How do you grip a surface that mixes greasy side chains, charges of both signs and exposed backbone? Nonpolar groups gain from being covered, but a polar group that gives up its water needs a new partner. That is the problem posed by the strands and loops of our target, an SH3b domain-containing protein from Asticcacaulis.

Here is the target: MMGFLTALCLMPAGAALAGPAEDAFDTPSKQPVPRWASLRSSEVYARSGPTKENKVLWTYKQKNLPVQIISETKEWRMICDPDGGIAWVSKTMLKSQRSVVSMGAAKIDLLSGPKATAKVKARLNPRSLAALDKCKKDYCRITVGNVDGWVPQKSLWGAQEGAVCKRPDALTRLS

And here is our starting binder, a nanobody: QVQLQESGGGLVQPGGSLRLSCAASGTNFRYSALGWYRQAPGKERELVASIYTPVFISYAESVEGRFTISRDNVKNTLYLQMNSLKPEDTAMYYCRDFNHDSWGQGTQVTVSS

The predicted pose of the binder on its target:
């Protein structure tokens, strides 16, 4: 009796509803949102809209700060920063190279391998900036200066899977 | 290419109100960042307001508190509600789609007694 459900092949409509995946390629850059990036400069204006005429809300002073791109226009990117700030920045102020920031109030052990029992190579202060190499299960390999090592993935901002900020366009839906 | 058409301009007395509309045709208006610009005679075109979503909106200081930008994604239309109009608001008003770098033809707003 189960065979009659499989004979209908009715789930192609669900696959057709994957049409919203076109949003990831319907961006001006033809790249998906959200996606990770980092700041290219030590002076990046964060604006209230996607033009030079929009007010500057604040200025980023940290080169390589990890940010998540969550929306685009042709020349501008809406980004989310580690403090939950959301603003528009010029696309020329961003690069695709990945960075992370260590989270929490305590120092974090930089380990020789992706396991808690590995030797400690160094300790990272809170809010340490690092280049992201790769993640393996619950650990990520990062580079701080000339030292690389492994830290728990949960201790990093910039290594999460999926969106990390509430998108401002959550109220807009495709019909 | 996105086509934009403004309407709702006209002559109004100081302190009056007008609502401008910008109807769009094209795919992606729903996800575009949009804005209203104005240009008074002999002046540069200036940004008046921009909207991405109903909770991510920006205004020029000169109109904040008096003008309200909004959008209706079902009707594919951008609006500008203009209250407490002043003679200084007299200009040609243009809508813009930032994603497609598209402009409308403009609608004239004249505020005079």
């Amino acid at each position: 009796m189960m065979g009659f459900l499989t004979a209908l092949c009715l789930m192609p409509a669900g696959a057709a509803l994957a049409g919203p995946a076109e949003d990831a390629f319907d961006t001006p850059s033809k790249q998906p949102v959200p996606r990770w990036a980092s700041l290219r400069s030590s002076e990046v204006y964060a604006r209230s809209g996607p033009t030079k005429e929009n007010k500057v809300l604040w200025t980023y002073k940290q080169k390589n700060l990890p940010v998540q791109i969550i929306s685009e226009t042709k020349e501008w990117r809406m980004i989310c920063d580690p403090d939950g700030g959301i603003a528009w920045v010029s696309k020329t102020m961003l690069k695709s190279q990945r960075s992370v920031v260590s989270m929490g109030a305590a120092k974090i052990d930089l380990l020789s391998g992706p396991k808690a029992t590995a030797k400690v190579k160094a300790r990272l202060n809170p809010r340490s900036l690092a280049a992201l190499d790769k993640c393996k299960k619950d650990y990520c390999r990062i580079t701080v200066g000339n030292v690389d090592g492994w830290v728990p993935q949960k201790s990093l901002w910039g290594a999460q899977e999926g969106a990390v900020c509430k998108r401002p366009d959550a109220l807009t839906r495709l019909s | 290419q996105v086509q934009l058409q403004e309407s709702g301009g006209g002559l109004v007395q100081p302190g009056g109100s007008l609502r401008l509309s910008c109807a769009a045709s094209g795919t992606n208006f729903r996800y575009s960042a949009l804005g209203w610009y104005r240009q008074a005679p002999g002046k540069e075109r200036e940004l008046v307001a921009s909207i991405y979503t109903p909770v991510f909106i920006s205004y020029a200081e000169s109109v904040e508190g008096r003008f309200t930008i909004s959008r209706d994604n079902v009707k594919n239309t951008l609006y500008l509600q203009m209250n407490s109009l002043k003679p200084e608001d007299t200009a040609m008003y243009y809508c813009r789609d930032f994603n497609h770098d598209s402009w409308g033809q403009g609608t004239q707003v004249t505020v005079s007694s």

Every structure and binding outcome here is computed, not measured. Numbering runs sequentially along each chain, with no antibody scheme. A script picks mutations in the binder, and each trial is built on and compared with the best design so far, the reference.

## Trial 1: R30I

We begin in CDR1, where R30 only grazes target R173. With R30I, the predicted association seems to deteriorate, so we keep the reference. The variant has no reliable placement on the target, and so faint a contact does not explain why.

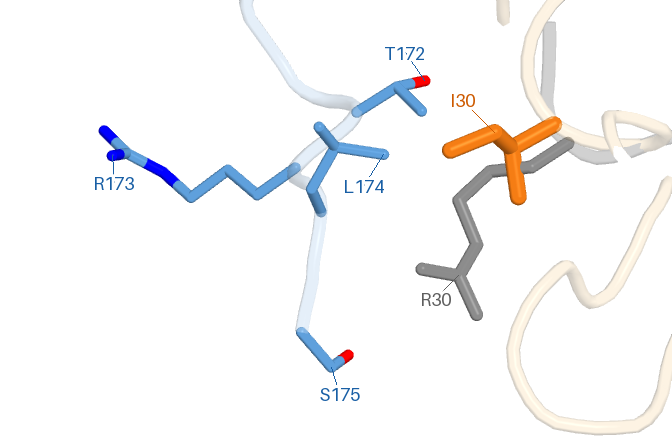
R30I overlaid on the earlier pose, with the old side chain gray, the new one orange, and target T172, R173, L174 and S175 blue. Dashes in these pictures mark polar contacts in a single prediction; some don't hold up in repeat predictions, and the text doesn't count them.

## Trial 2: S58D and H100R

In CDR2, S58 hydrogen-bonds to target S48; in CDR3, H100 has no steady partner. The predicted consequence of S58D with H100R is strengthened binding, and both are carried forward.

D58 keeps the bond to target S48, adds hydrogen bonds to target N54 and the K55 backbone, and forms a salt bridge with that lysine. R100 merely brushes target D26, while binder Y52 loses a hydrogen bond to target S71. A carboxylate among donors and a positive charge is the likelier source of the gain, though neither mutation is tested alone.

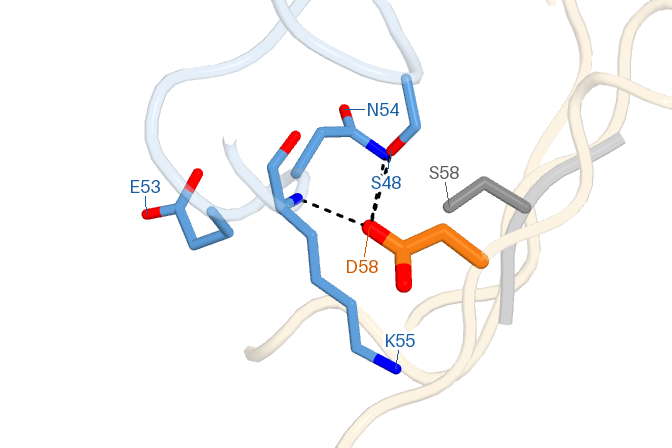
S58D beside target S48, E53, N54 and K55.

## Trial 3: F56P and F98I

Now take two phenylalanines: F56 in CDR2 rests against target M78, I86 and A87, and F98 in CDR3 against target P50 and T51. F56P with F98I greatly weakens predicted binding, and the reference stands. No dependable bound arrangement emerges. Losing both rings probably strips away nonpolar contact, and proline may also distort CDR2.

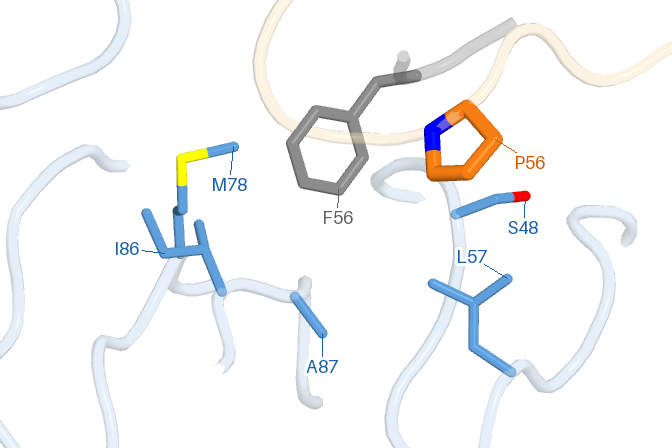
F56P overlaid on the earlier pose, near target M78, I86 and A87.

## Trial 4: Y31N and F98P

Y31 in CDR1 leans on target R167, while F98 covers target P50 and T51. Against the reference, the computed outcome for Y31N with F98P is a large loss, and we drop the pair. The model cannot settle where the binder sits. Proline is plausibly a poor stand-in for a broad ring, but this trial cannot divide the blame.

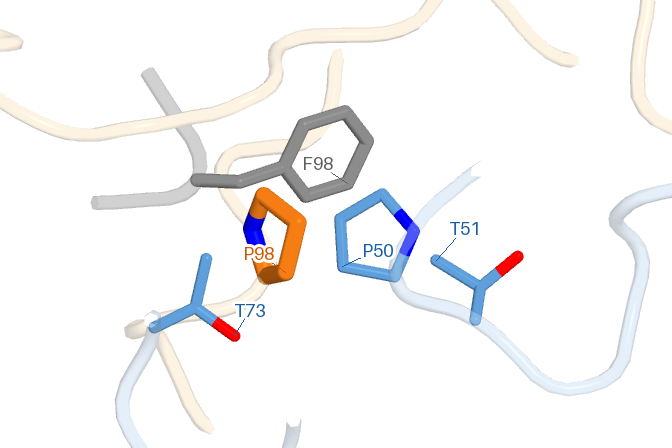
F98P beside target P50, T51 and T73.

## Trial 5: Y31I and D58W

Y31 again starts against target R167, and D58 bonds to target S48, N54 and K55. With Y31I and D58W, the modelled association seems to deteriorate sharply, so neither stays. We get no trustworthy complex, but a bulky, neutral tryptophan cannot make the salt bridge and may crowd that loop.

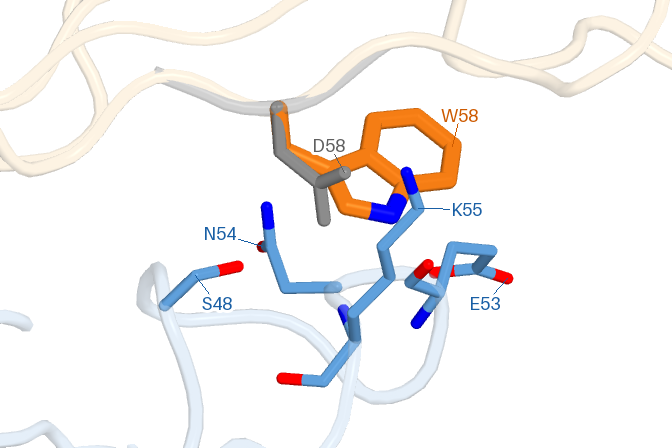
D58W overlaid on the earlier pose, near target S48, N54 and K55.

## Trial 6: N99T

In CDR3, N99 hydrogen-bonds to the backbone of target E72. The predicted consequence of N99T is strengthened binding, giving us a new reference.

Notice that the hydrogen bond is gone: T99 only skims target P28, E72 and T73. Meanwhile, binder Y52 recovers its bond to target S71. Perhaps the shorter side chain lets the binder seat better, so that the benefit appears elsewhere.

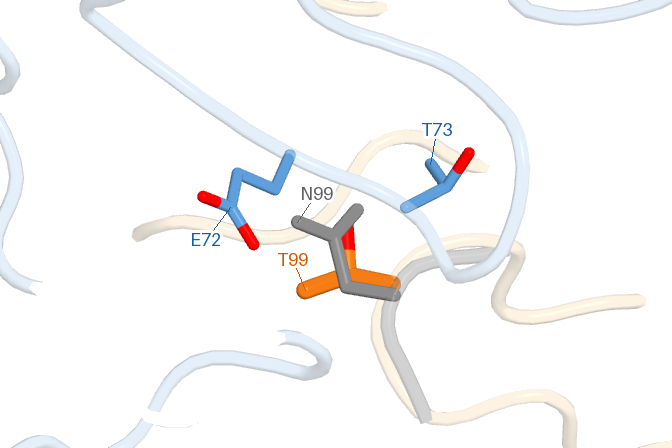
N99T near target E72 and T73, with the old binder overlaid on the new pose.

## Trial 7: A33M and F98R

A33 in CDR1 sits against target W88, and F98 spans target P50, T51 and T73. A33M with F98R severely weakens predicted binding, and both are discarded. The binder's position becomes uncertain. Methionine may overfill the space that alanine occupies, or arginine may bury a charge against an uncharged patch.

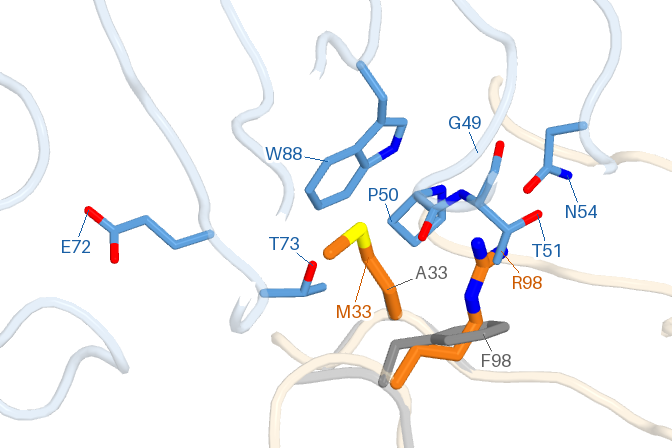
A33M and F98R overlaid on the earlier pose, near target P50, T51, T73 and W88.

## Trial 8: Y31G and D58T

In this reference, Y31 just brushes target S71, while D58 still holds target S48, N54 and K55. The computed outcome for Y31G with D58T is a heavy loss against the reference, which remains. There is no convincing complex to inspect. Threonine lacks the charge to pair with the lysine, and glycine may loosen CDR1; either could contribute.

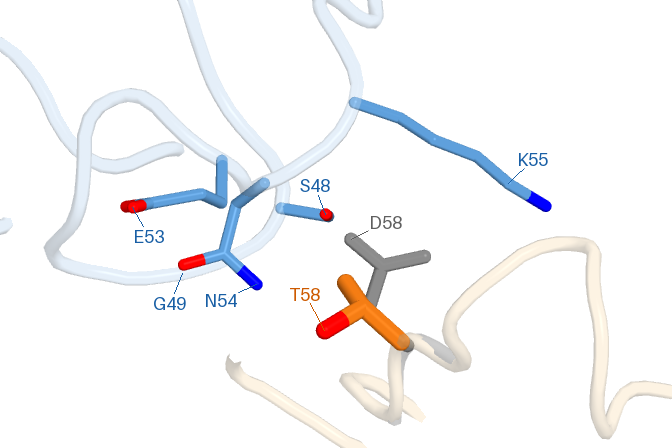
D58T overlaid on the earlier pose, near target S48, N54 and K55.

## Trial 9: Y59D and T99R

Y59 in CDR2 lightly touches target K55, as T99 does target P28, E72 and T73. With Y59D and T99R, the predicted association seems to deteriorate badly, and we keep neither. On paper, each new charge has an opposite nearby, yet no reliable placement results. The light contacts they replace do not explain this.

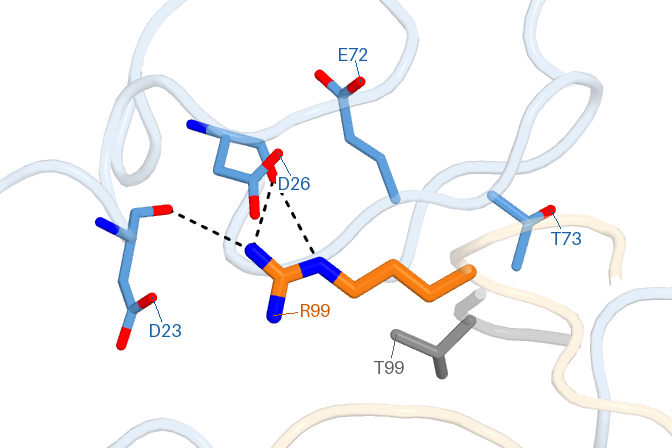
T99R beside target D23, D26, E72 and T73.

## Trial 10: V55I and Y59T

Both positions lie in CDR2, with V55 grazing target P168 and Y59 grazing target K55. The modelled consequence of V55I with Y59T is strengthened binding, and the pair joins the reference.

I55 finds no steady partner, but T59 makes a backbone hydrogen bond to target K55. The smaller side chain may let the main chain approach more closely, although we cannot separate the two mutations.

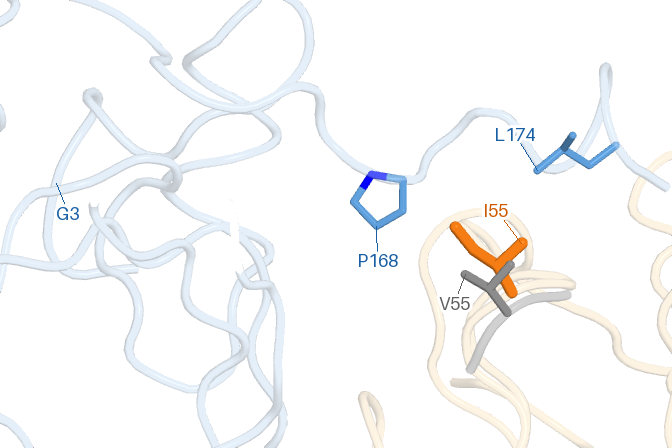
V55I with target G3, P168 and L174.

## Trial 11: S50R

S50 in CDR2 hydrogen-bonds to target N54. S50R greatly weakens predicted binding, so serine stays. The variant cannot be placed with confidence. Arginine is probably too long for this spot, and it would bring positive charge toward target K55.

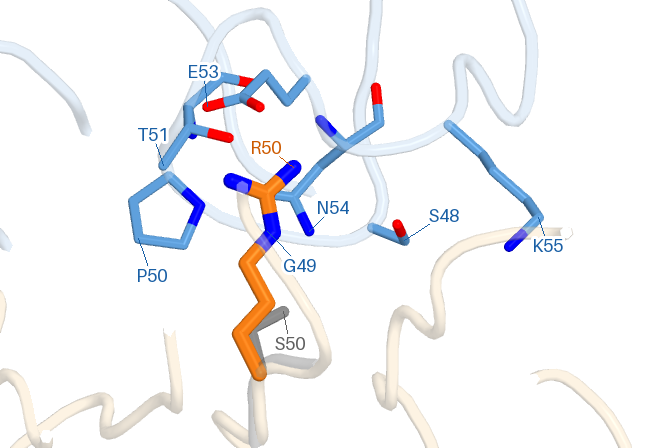
S50R overlaid on the earlier pose, near target P50, E53, N54 and K55.

## Trial 12: F56V and F98M

F56 now lies against target M78, I86 and P168, and F98 against target P50, T51 and T73. The predicted outcome for F56V with F98M is a large loss relative to the reference, which we retain. No secure arrangement appears. Both replacements are hydrophobic, which suggests that at least one site needs a ring's size or flatness too.

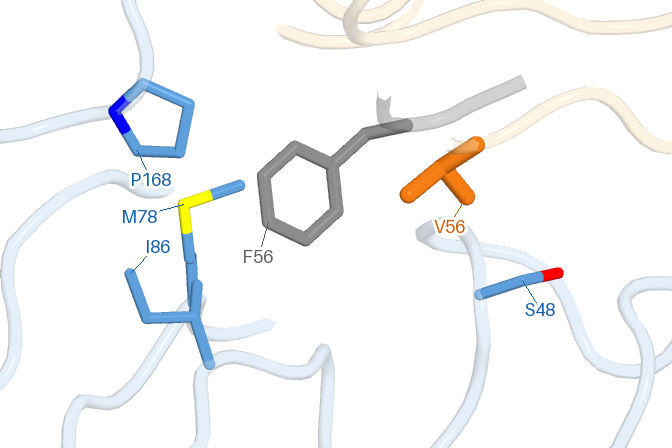
F56V beside target S48, M78, I86 and P168.

## Trial 13: T53L and D58N

T53 in CDR2 contacts target P168 and L171, and D58 has its network with target S48, N54 and K55. With T53L and D58N, the computed association seems to deteriorate steeply, and both are dropped. The bound geometry is unresolved. Asparagine has nearly aspartate's shape without its charge, hinting that the charge matters, but the bulkier leucine could also be responsible.

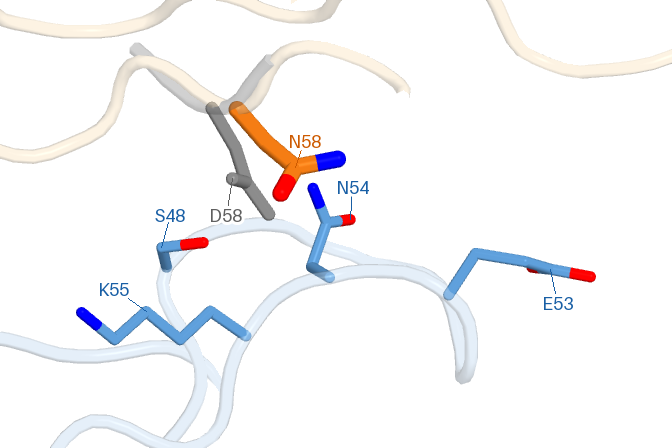
D58N beside target S48, E53, N54 and K55.

## Trial 14: T59Y and F98Y

T59 has its backbone bond to target K55, and F98 covers target P50, T51 and T73. The predicted consequence of T59Y with F98Y is much weakened binding, leaving the reference unchanged.

Y98 touches the same residues, and binder A33 gains contact with target P50. But Y59 only grazes target K55, and the binder's framework residue L47 loses its backbone bond to target E53. Those lost bonds may account for the drop, though the added hydroxyl at binder position 98 could carry its own cost.

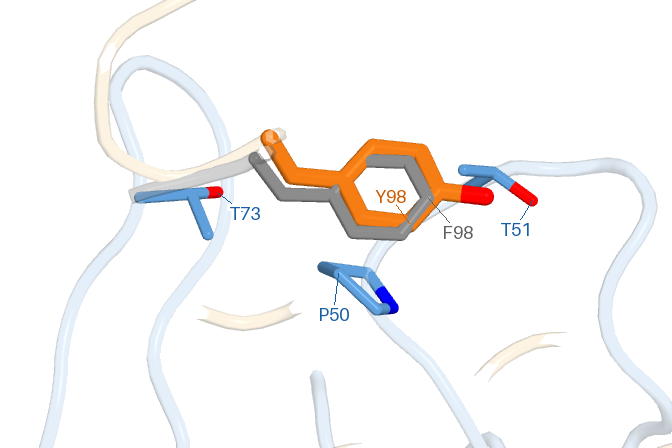
F98Y beside target P50, T51 and T73.

## Trial 15: Y31N and P54E

Y31 now rests on target D169, and P54 in CDR2 on target L171. Against the reference, the computed outcome for Y31N with P54E is a gain, and we keep both.

N31 hydrogen-bonds to target R167. E54 lands near target D169, a like charge that should repel it, so the new bond may outweigh that cost. Y31N also appeared in trial 4, which makes F98P the likelier culprit there, although the surrounding design has since changed.

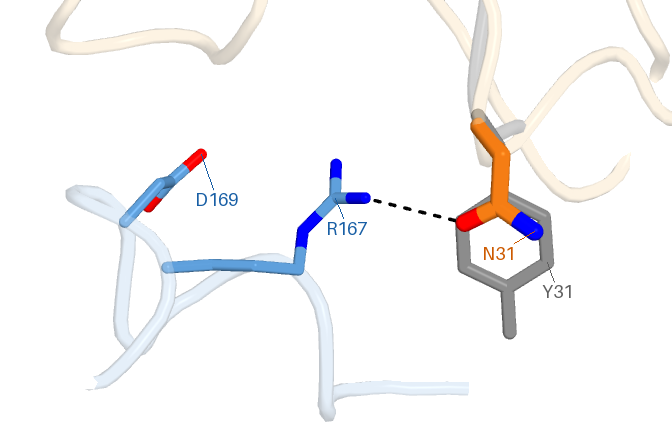
Y31N beside target R167 and D169.

## What this target wants

That last reference is our best design, with a confidently modelled interface and far better predicted binding than the start. It carries Y31N, P54E, V55I, S58D, Y59T, N99T and H100R.

Here is its sequence: QVQLQESGGGLVQPGGSLRLSCAASGTNFRNSALGWYRQAPGKERELVASIYTEIFIDTAESVEGRFTISRDNVKNTLYLQMNSLKPEDTAMYYCRDFTRDSWGQGTQVTVSS

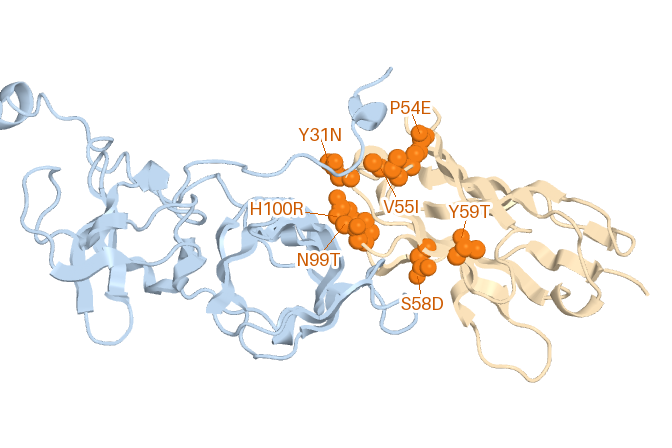
The final complex, with the target pale blue, the binder pale orange and side chains that differ from the start as orange spheres.

The predictions favor aromatic rings on the uncharged patches: binder F56 on target M78, I86, W88 and P168, and binder F98 on target P50, T51 and T73. Binder Y52, never mutated here, also covers target M78 and W88.

Along the target's loop from S48 to K55, they favor compact polar residues: serine at binder position 50, aspartate at 58 and threonine at 59. Elsewhere they favor threonine at 99, and in the final model binder N31 bonds to target R167 while binder R100 forms a salt bridge with target D26.

They disfavor replacing the phenylalanines, removing the charge at binder position 58, and putting arginine at 50 or isoleucine at 30. Only the last two are tested alone, so treat the others as inferences from paired mutations.